User: The target is a putative zinc ribbon domain-containing protein.

Target sequence: MEKIYCQSCGMPMSDRDATYGKNANGTDNKDYCSYCYNHGKFTWDMTMDEMIEHCAPHMASAAGMTRDEARQIMKGFFPTLKRWKVTD

Starting binder: GIEDLREVLRELKEVQAEAREASRKFREGRITEEELQRLVRKAVRLSRKMHDFLENGPFEEEDLEEVERIRKEFMGLLVGVLMYLRIQIEKLRQ

Modelled complex:
């Protein structure tokens, strides 16, 4: 199964689900989902740490794990995404 | 409008609860990848609905603070639920 993942939040994307973000000119941006990237801009200006703190409680609740466990998983995951990766 | 946003948020909270129940079934060996994928698809569909409602409005000025609160809460909920479901699917595939 082919899956592309949003490089901001990790949401799975596909042509089938039409979940790609939109550039300023209305064309698809296949790096990011429409919830994270619209009108050529990110819809959130959070830092990676702020995003982790915001999301971890919800993952913890979904999984029945502690917030600290969820936080550690996310700290390993988000740096692999283009938006949060330290580059040249 | 604002009521559409509230409903989509509520629906995603229901998916979160279903993911919690799927977690329990997983530990008992009673869950399938297709059931988890169904939850993923439902969450993705809700993210599209939320995007469309946020894009189209209309919203009253008195509701704009609540619109922002819902938008942020939905994001955290969406990411948290989907990340968990992705991990569970990978575990089933091992």
């Amino acid at each position: 199964m082919e899956k592309i993942y949003c490089q901001s939040c990790g949401m799975p994307m596909s042509d089938r689900d039409a979940t790609y973000g939109k550039n300023a000119n209305g064309t698809d941006n296949k790096d990011y989902c429409s919830y994270c990237y619209n009108h050529g801009k990110f819809t959130w200006d959070m830092t990676m740490d702020e995003m982790i703190e915001h999301c971890a409680p919800h993952m913890a609740s979904a999984a029945g794990m502690t917030r600290d466990e969820a936080r550690q998983i996310m700290k390993g995951f988000f740096p692999t995404l283009k938006r949060w990766k330290v580059t040249d | 409008g604002i009521e559409d946003l509230r409903e989509v948020l509520r629906e995603l909270k229901e998916v979160q609860a279903e993911a919690r129940e799927a977690s329990r079934k997983f530990r008992e060996g009673r869950i399938t990848e297709e059931e988890l994928q169904r939850l993923v698809r439902k969450a993705v569909r809700l993210s599209r609905k939320m995007h469309d409602f946020l894009e189209n409005g209309p919203f009253e000025e008195e509701d704009l603070e609540e619109v922002e609160r819902i938008r942020k809460e939905f994001m955290g909920l969406l990411v948290g639920v989907l990340m968990y479901l992705r991990i569970q699917i990978e575990k089933l595939r091992q």

All structures and binding effects discussed here are predicted, not measured. What does S23→G/M50→Y/R86→F do to the binder?

Reply: It causes a large predicted loss. In the starting binder, S23 hydrogen-bonds to the target's A63 backbone, M50 rests on target Y35, and R86 lies against target Y5 and F77. The candidate cannot be placed reliably, so its contacts are unknown and no single substitution can be blamed. The start remains the parent, the best design so far, on which each candidate is built.

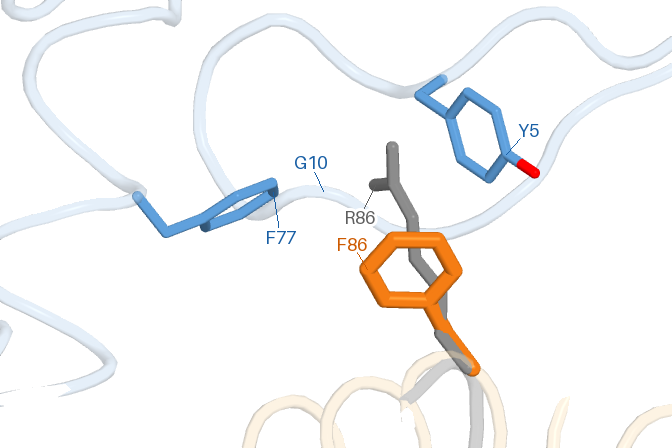
R86→F is overlaid on the parent's pose, with the old side chain gray, the new one orange, and target Y5, G10 and F77 blue. Each close-up shows one of several predicted models, with close polar atoms joined by dashes; the text counts only contacts that most of the models share.

User: What about F74→W/L77→A?

Reply: This is a poorer predicted binder. Position 74 still touches target Y35, and 77 still touches target H58, but binder H51 loses its hydrogen bond to the target's S34 backbone. The bulkier tryptophan may nudge the neighboring helix, though its effect is not isolated.

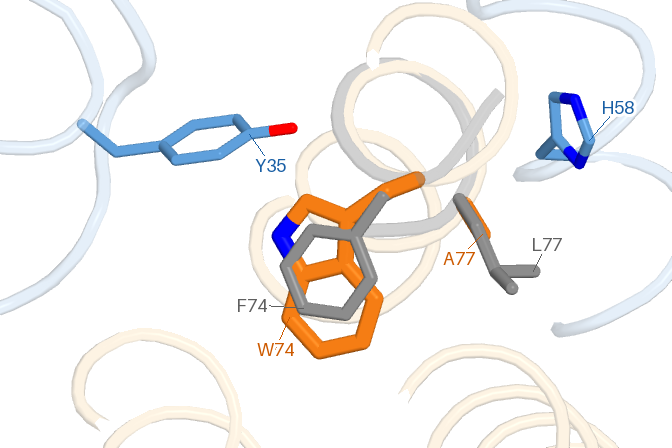
F74→W/L77→A is shown with target Y35 and H58.

User: And I87→L?

Reply: Predicted binding is about the same. Both isomers pack against target I73 from helix 3, suggesting that this hydrophobic contact tolerates either branching pattern. The parent keeps I87.

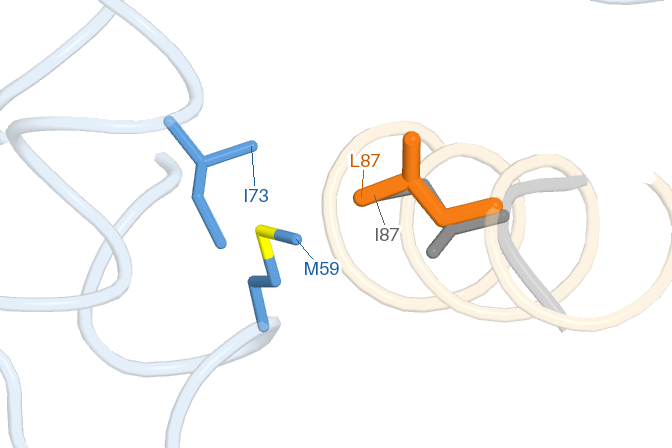
I87→L is shown beside target M59 and I73.

User: How does H51→F fare?

Reply: The prediction is essentially unchanged, and H51 stays. On helix 2, phenylalanine gives up histidine's hydrogen bond to the target's S34 backbone but lies against S34 and N38. Ring packing may offset the missing bond.

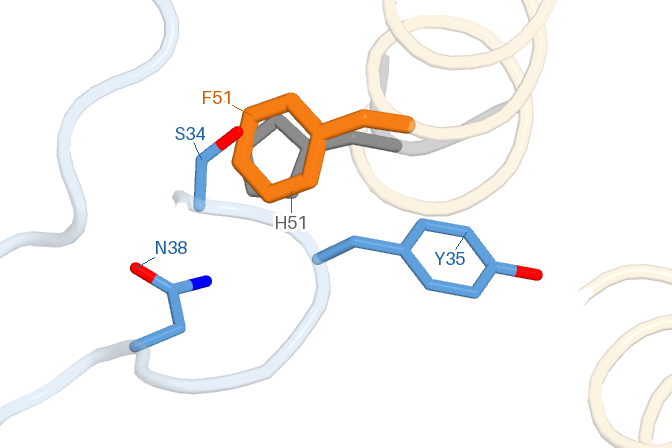
H51→F appears with target S34, Y35 and N38.

User: What happens with M75→H/L77→V?

Reply: It brings a predicted gain and becomes the parent. On helix 3, M75 sits among target Y35, W44, M46, M51 and H54. Histidine keeps Y35, W44 and M51, adds target C9 and C36, and hydrogen-bonds to H54. A compact polar ring plausibly suits a largely hydrophobic pocket that offers a hydrogen-bond partner. Position 77 touches target H58 either way, and this candidate alone cannot divide the credit.

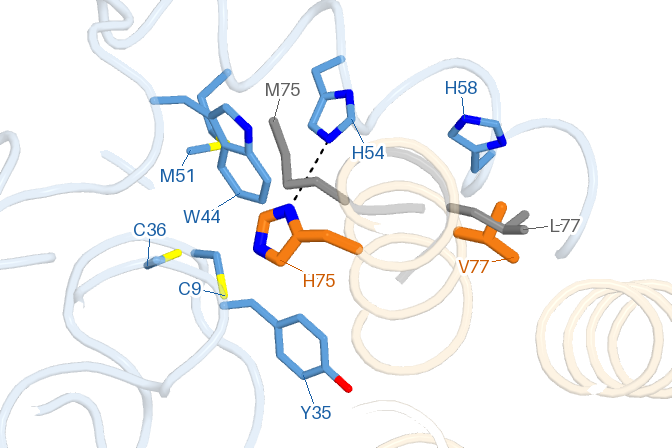
M75→H/L77→V is shown among target C9, Y35, C36, W44, M51, H54 and H58.

User: What does Q16→I/K72→T do?

Reply: The result is a predicted loss. On helix 1, isoleucine cannot reproduce glutamine's hydrogen bond to the target's H58 backbone, and it touches target S61 but no longer A62. On helix 3, threonine trades lysine's packing against target W44 and H54 for a hydrogen bond to W44. Either change could be responsible.

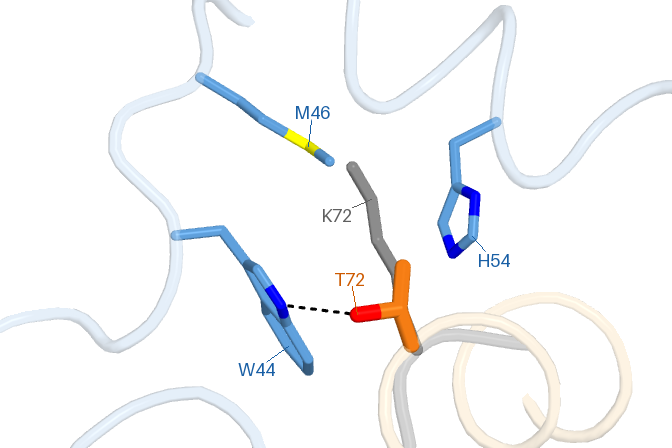
K72→T is drawn with target W44, M46 and H54.

User: And S47→R?

Reply: This is a better predicted binder, and it becomes the parent. Serine, on helix 2, contributes only a hydrogen bond from its backbone to target Y35. Arginine retains that, packs against target M11, and hydrogen-bonds to the backbone of target P12 and D17. Its length and several donors apparently let it engage a loop beyond serine's reach.

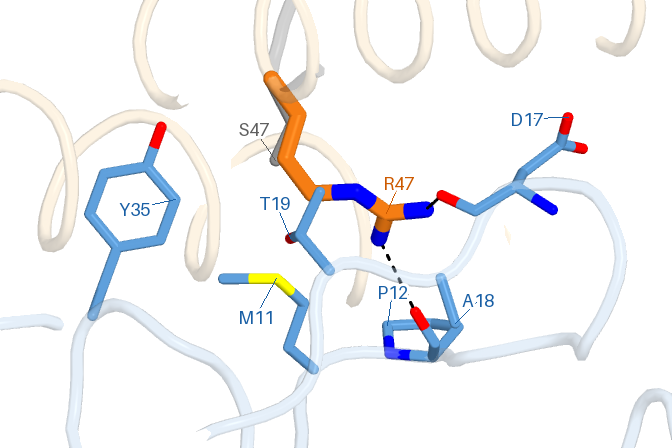
S47→R is shown with target M11, P12, D17 and Y35.

User: What about H75→M/R93→S?

Reply: A large predicted loss follows. Methionine regains target M46 but gives up C9, C36 and the hydrogen bond to H54. Binder R47 also loses its bonds to target D17 and Y35. Position 93 makes no lasting target contact in either form, so removing histidine is the likelier cause, although an indirect effect of R93→S remains possible.

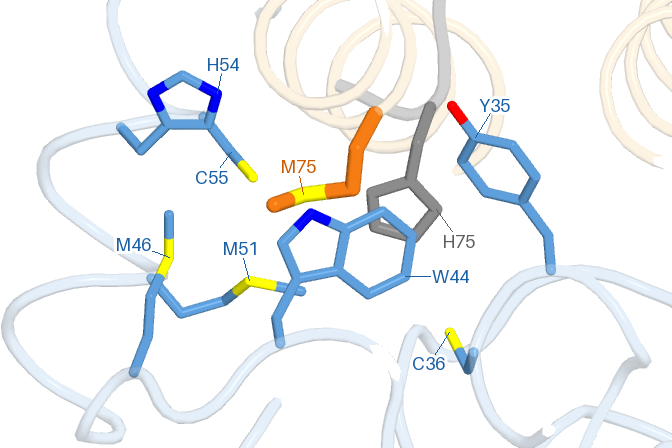
H75→M appears among target Y35, C36, W44, M46, M51 and H54.

User: How does A19→L/R20→N/V77→A compare?

Reply: It is predicted to be level with the parent, which stays. On helix 1, leucine packs against target A62, which alanine only grazes. Asparagine preserves arginine's bonds to the target's S61 and A62 backbone but loses G64, while A77 still meets target H58. Small gains and losses may cancel.

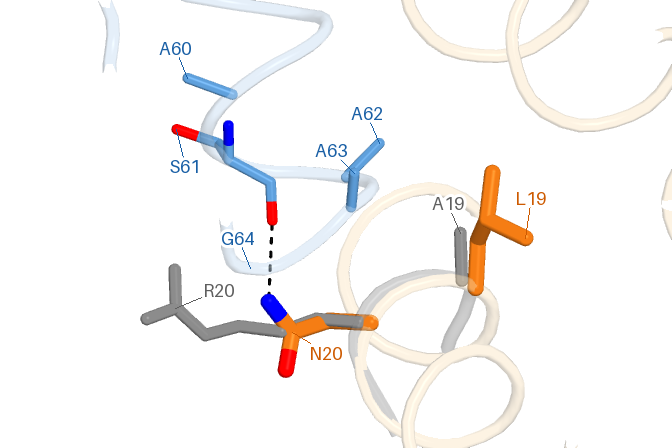
A19→L/R20→N is shown along target A60 through G64.

User: What comes of R47→N/V77→F?

Reply: The pair gives a predicted loss. Asparagine hydrogen-bonds to target T19 and Y35 but lacks arginine's contacts with M11, P12 and D17, probably because it is too short. Phenylalanine keeps the contact with target H58, though it could share the blame.

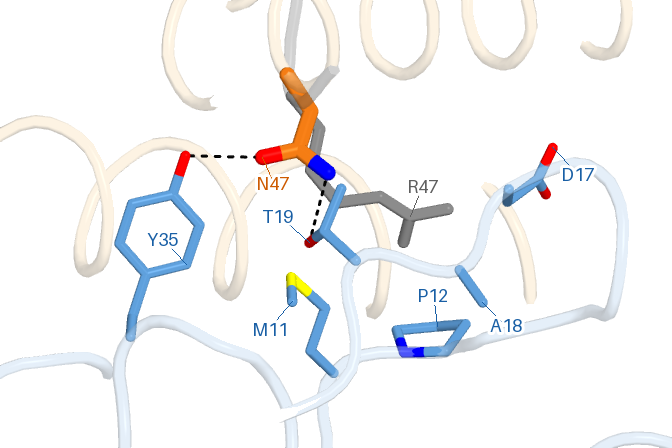
R47→N is drawn with target M11, P12, D17, T19 and Y35.

User: And R47→L alone?

Reply: Leucine makes a poorer predicted binder. It packs against target M11, T19 and Y35, but its side chain cannot hydrogen-bond to the loop backbone. A new salt bridge between binder R48 and target D17 apparently does not compensate.

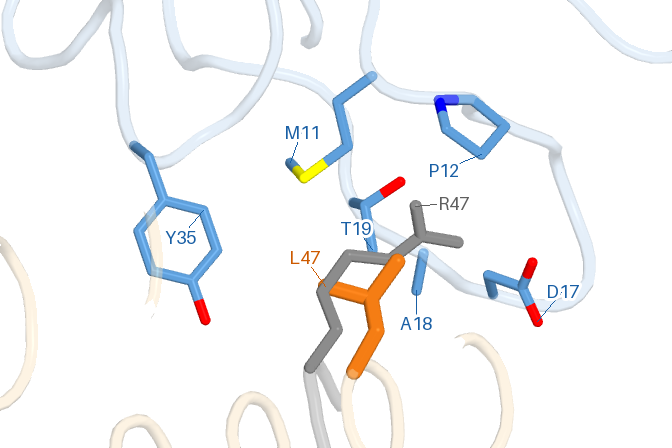
R47→L appears beside target M11, P12, D17, T19 and Y35.

User: What about R47→W?

Reply: That is also a predicted loss. Tryptophan covers target M11, M13, A18 and Y35 and hydrogen-bonds to T19, yet misses the P12 and D17 backbone. Taken with serine, asparagine and leucine, this suggests that the site favors long reach combined with hydrogen-bond donors over bulk or polarity alone. R47 stays.

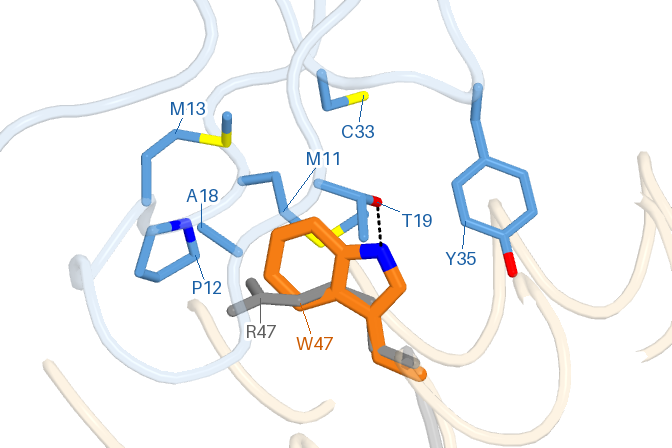
R47→W is shown with target M11, M13, A18, T19 and Y35.

User: How does S23→T do?

Reply: It makes little predicted difference and is not carried forward. Threonine, on helix 1, still touches target A63 but lacks serine's hydrogen bond to its backbone. That bond may be dispensable, or offset by a new salt bridge from binder E90 to target K3.

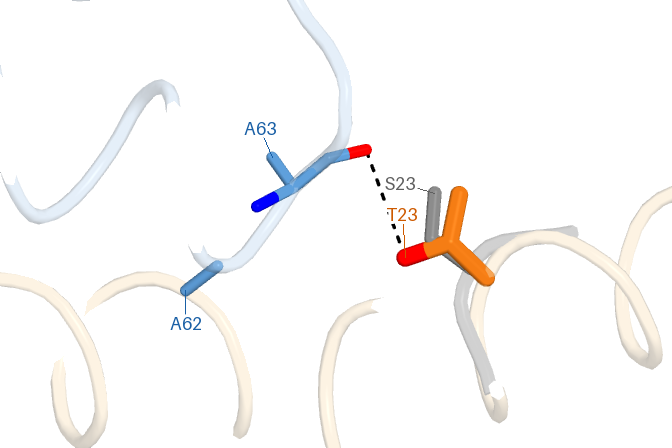
S23→T is drawn beside target A62 and A63.

User: And S23→L/R71→Y/M83→L?

Reply: This is a much poorer predicted binder. L23 loses the hydrogen bond to target A63 and scarcely reaches that residue. On helix 3, L83 keeps target M59, M74 and F77 but loses F78, while Y71 keeps target W44 and adds Y35 and a bond to the S34 backbone. Binder R47, R48 and H51 each lose a hydrogen bond, hinting at a wider shift that cannot be assigned to one substitution.

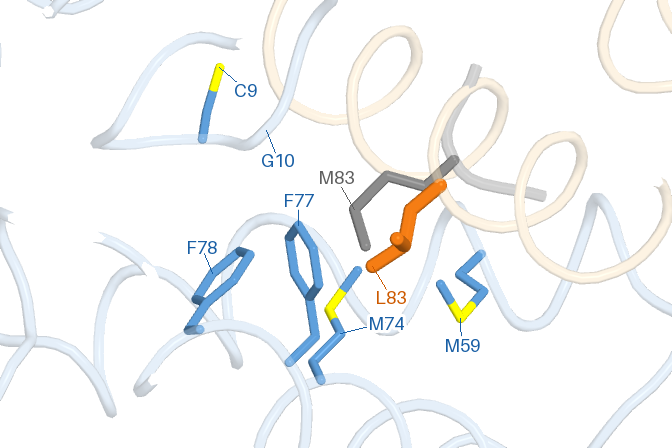
M83→L appears among target M59, M74, F77 and F78.

User: What does G76→Y do?

Reply: It produces a predicted loss. Glycine's backbone hydrogen-bonds to target H54, whereas tyrosine packs against H54 and C55 without that bond. Binder R47 and R48 also lose bonds to target D17 and A18. Having no side chain probably lets helix 3 sit close to the target here.

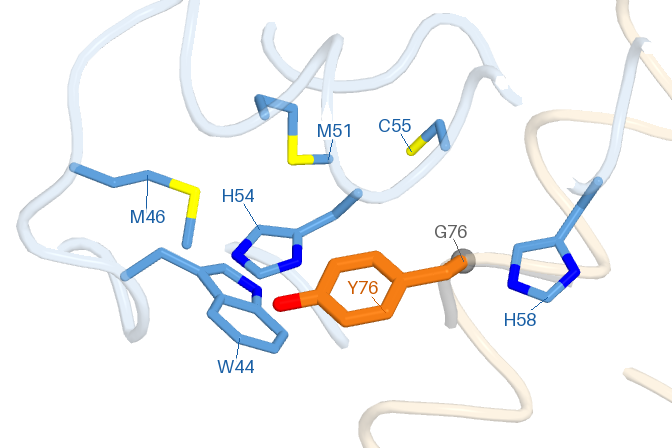
G76→Y is shown with target M51, H54, C55 and H58.

User: How about R20→A/H75→Y/V77→N?

Reply: The predicted loss is large. Tyrosine occupies histidine's pocket and adds target M11, but lacks the hydrogen bond to target H54. A20 keeps only the backbone bond to target A62, and N77 still touches target H58. This fits a preference for histidine at 75, although the other substitutions may contribute.

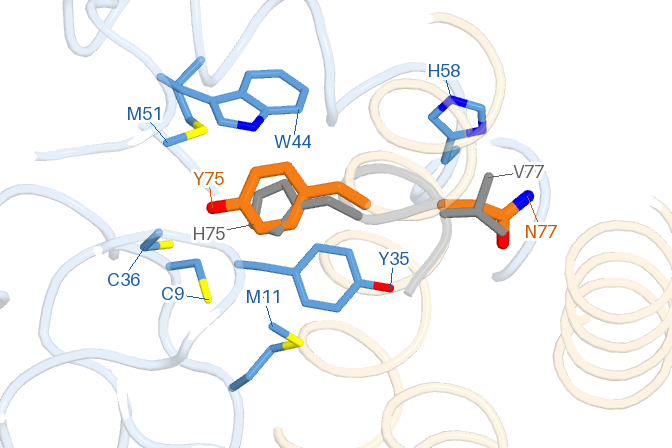
H75→Y/V77→N is drawn with target C9, M11, Y35, C36, W44, M51 and H58.

User: And R20→H?

Reply: Predicted binding holds steady, and the parent keeps R20. Histidine drops the contacts with target S61 and G64 while preserving the backbone-to-backbone bond with A62, so arginine's side chain seems to add little.

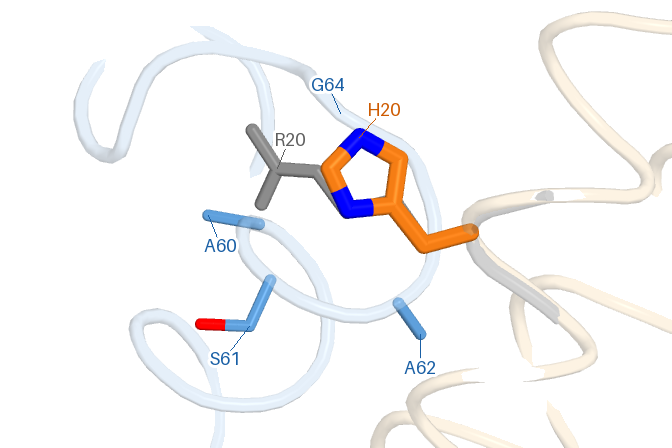
R20→H appears beside target A60, S61, A62 and G64.

User: What happens with Q16→R/V40→E/Y84→V?

Reply: It yields a predicted gain and becomes the parent. R16 hydrogen-bonds to target H58, where glutamine bonds to that residue's backbone. On helix 3, the smaller V84 keeps target A62 and A63 and exchanges M65 for M59, perhaps fitting more closely. Position 40 has no persistent target contact before or after. Binder R47 also swaps its bond to target D17 for a salt bridge with D15. No substitution earns the credit alone.

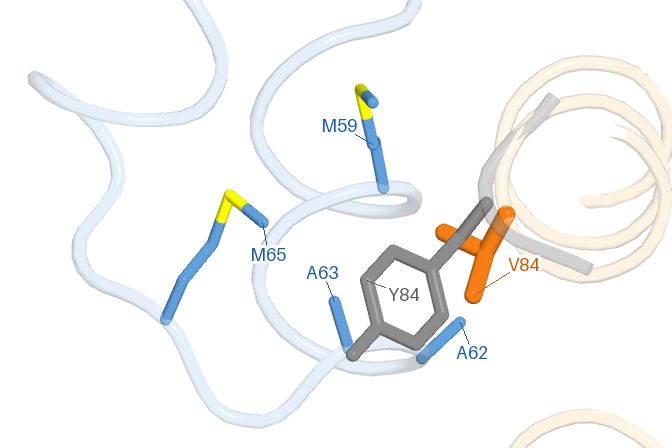
Y84→V is shown with target M59, A62, A63 and M65.

User: What about R16→Q/M83→I?

Reply: The prediction is about even, so the parent stays. Glutamine returns to the target's H58 backbone, and isoleucine touches target G10 and M59 instead of M74 and F77. Unless the two effects cancel, arginine at 16 is not essential and 83 accepts another hydrophobic shape.

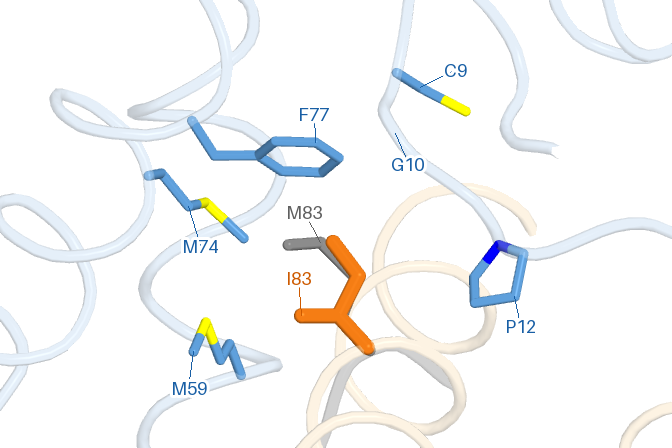
M83→I is drawn among target G10, M59, M74 and F77.

User: Which design is best overall?

Reply: The one carrying Q16→R/V40→E/S47→R/M75→H/L77→V/Y84→V. It is a far better predicted binder than the start, with a confidently modelled interface.

Its sequence: GIEDLREVLRELKEVRAEAREASRKFREGRITEEELQRLERKAVRLRRKMHDFLENGPFEEEDLEEVERIRKEFHGVLVGVLMVLRIQIEKLRQ

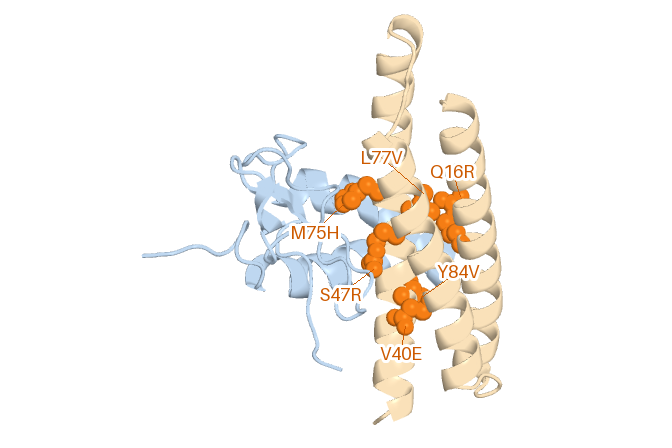
The whole complex shows the target in pale blue and the binder in pale orange, with side chains that differ from the start as orange spheres.

User: What does this target want from a binder?

Reply: The predictions favor a closely seated helix 3, with histidine at 75 filling the pocket around target C9, Y35, C36, W44 and M51 while hydrogen-bonding to H54. They favor glycine beside it at 76. Binder F74, V79, L82 and M83 supply hydrophobic packing, and valine looks suitable at 84, though it appears only alongside other substitutions.

On helix 2, the clearest preference is arginine at 47, which reaches the target's P12 backbone and acidic D15. Helix 1 follows the target backbone from S61 to G64 and is more forgiving, accepting histidine at 20, threonine at 23, and apparently either glutamine or arginine at 16.

The predictions argue against short or hydrophobic residues at 47 and a bulky ring at 76. With less certainty, because those candidates carry other substitutions, they also disfavor methionine or tyrosine at 75. At all three positions, packing seems a poor replacement for a well-placed hydrogen bond.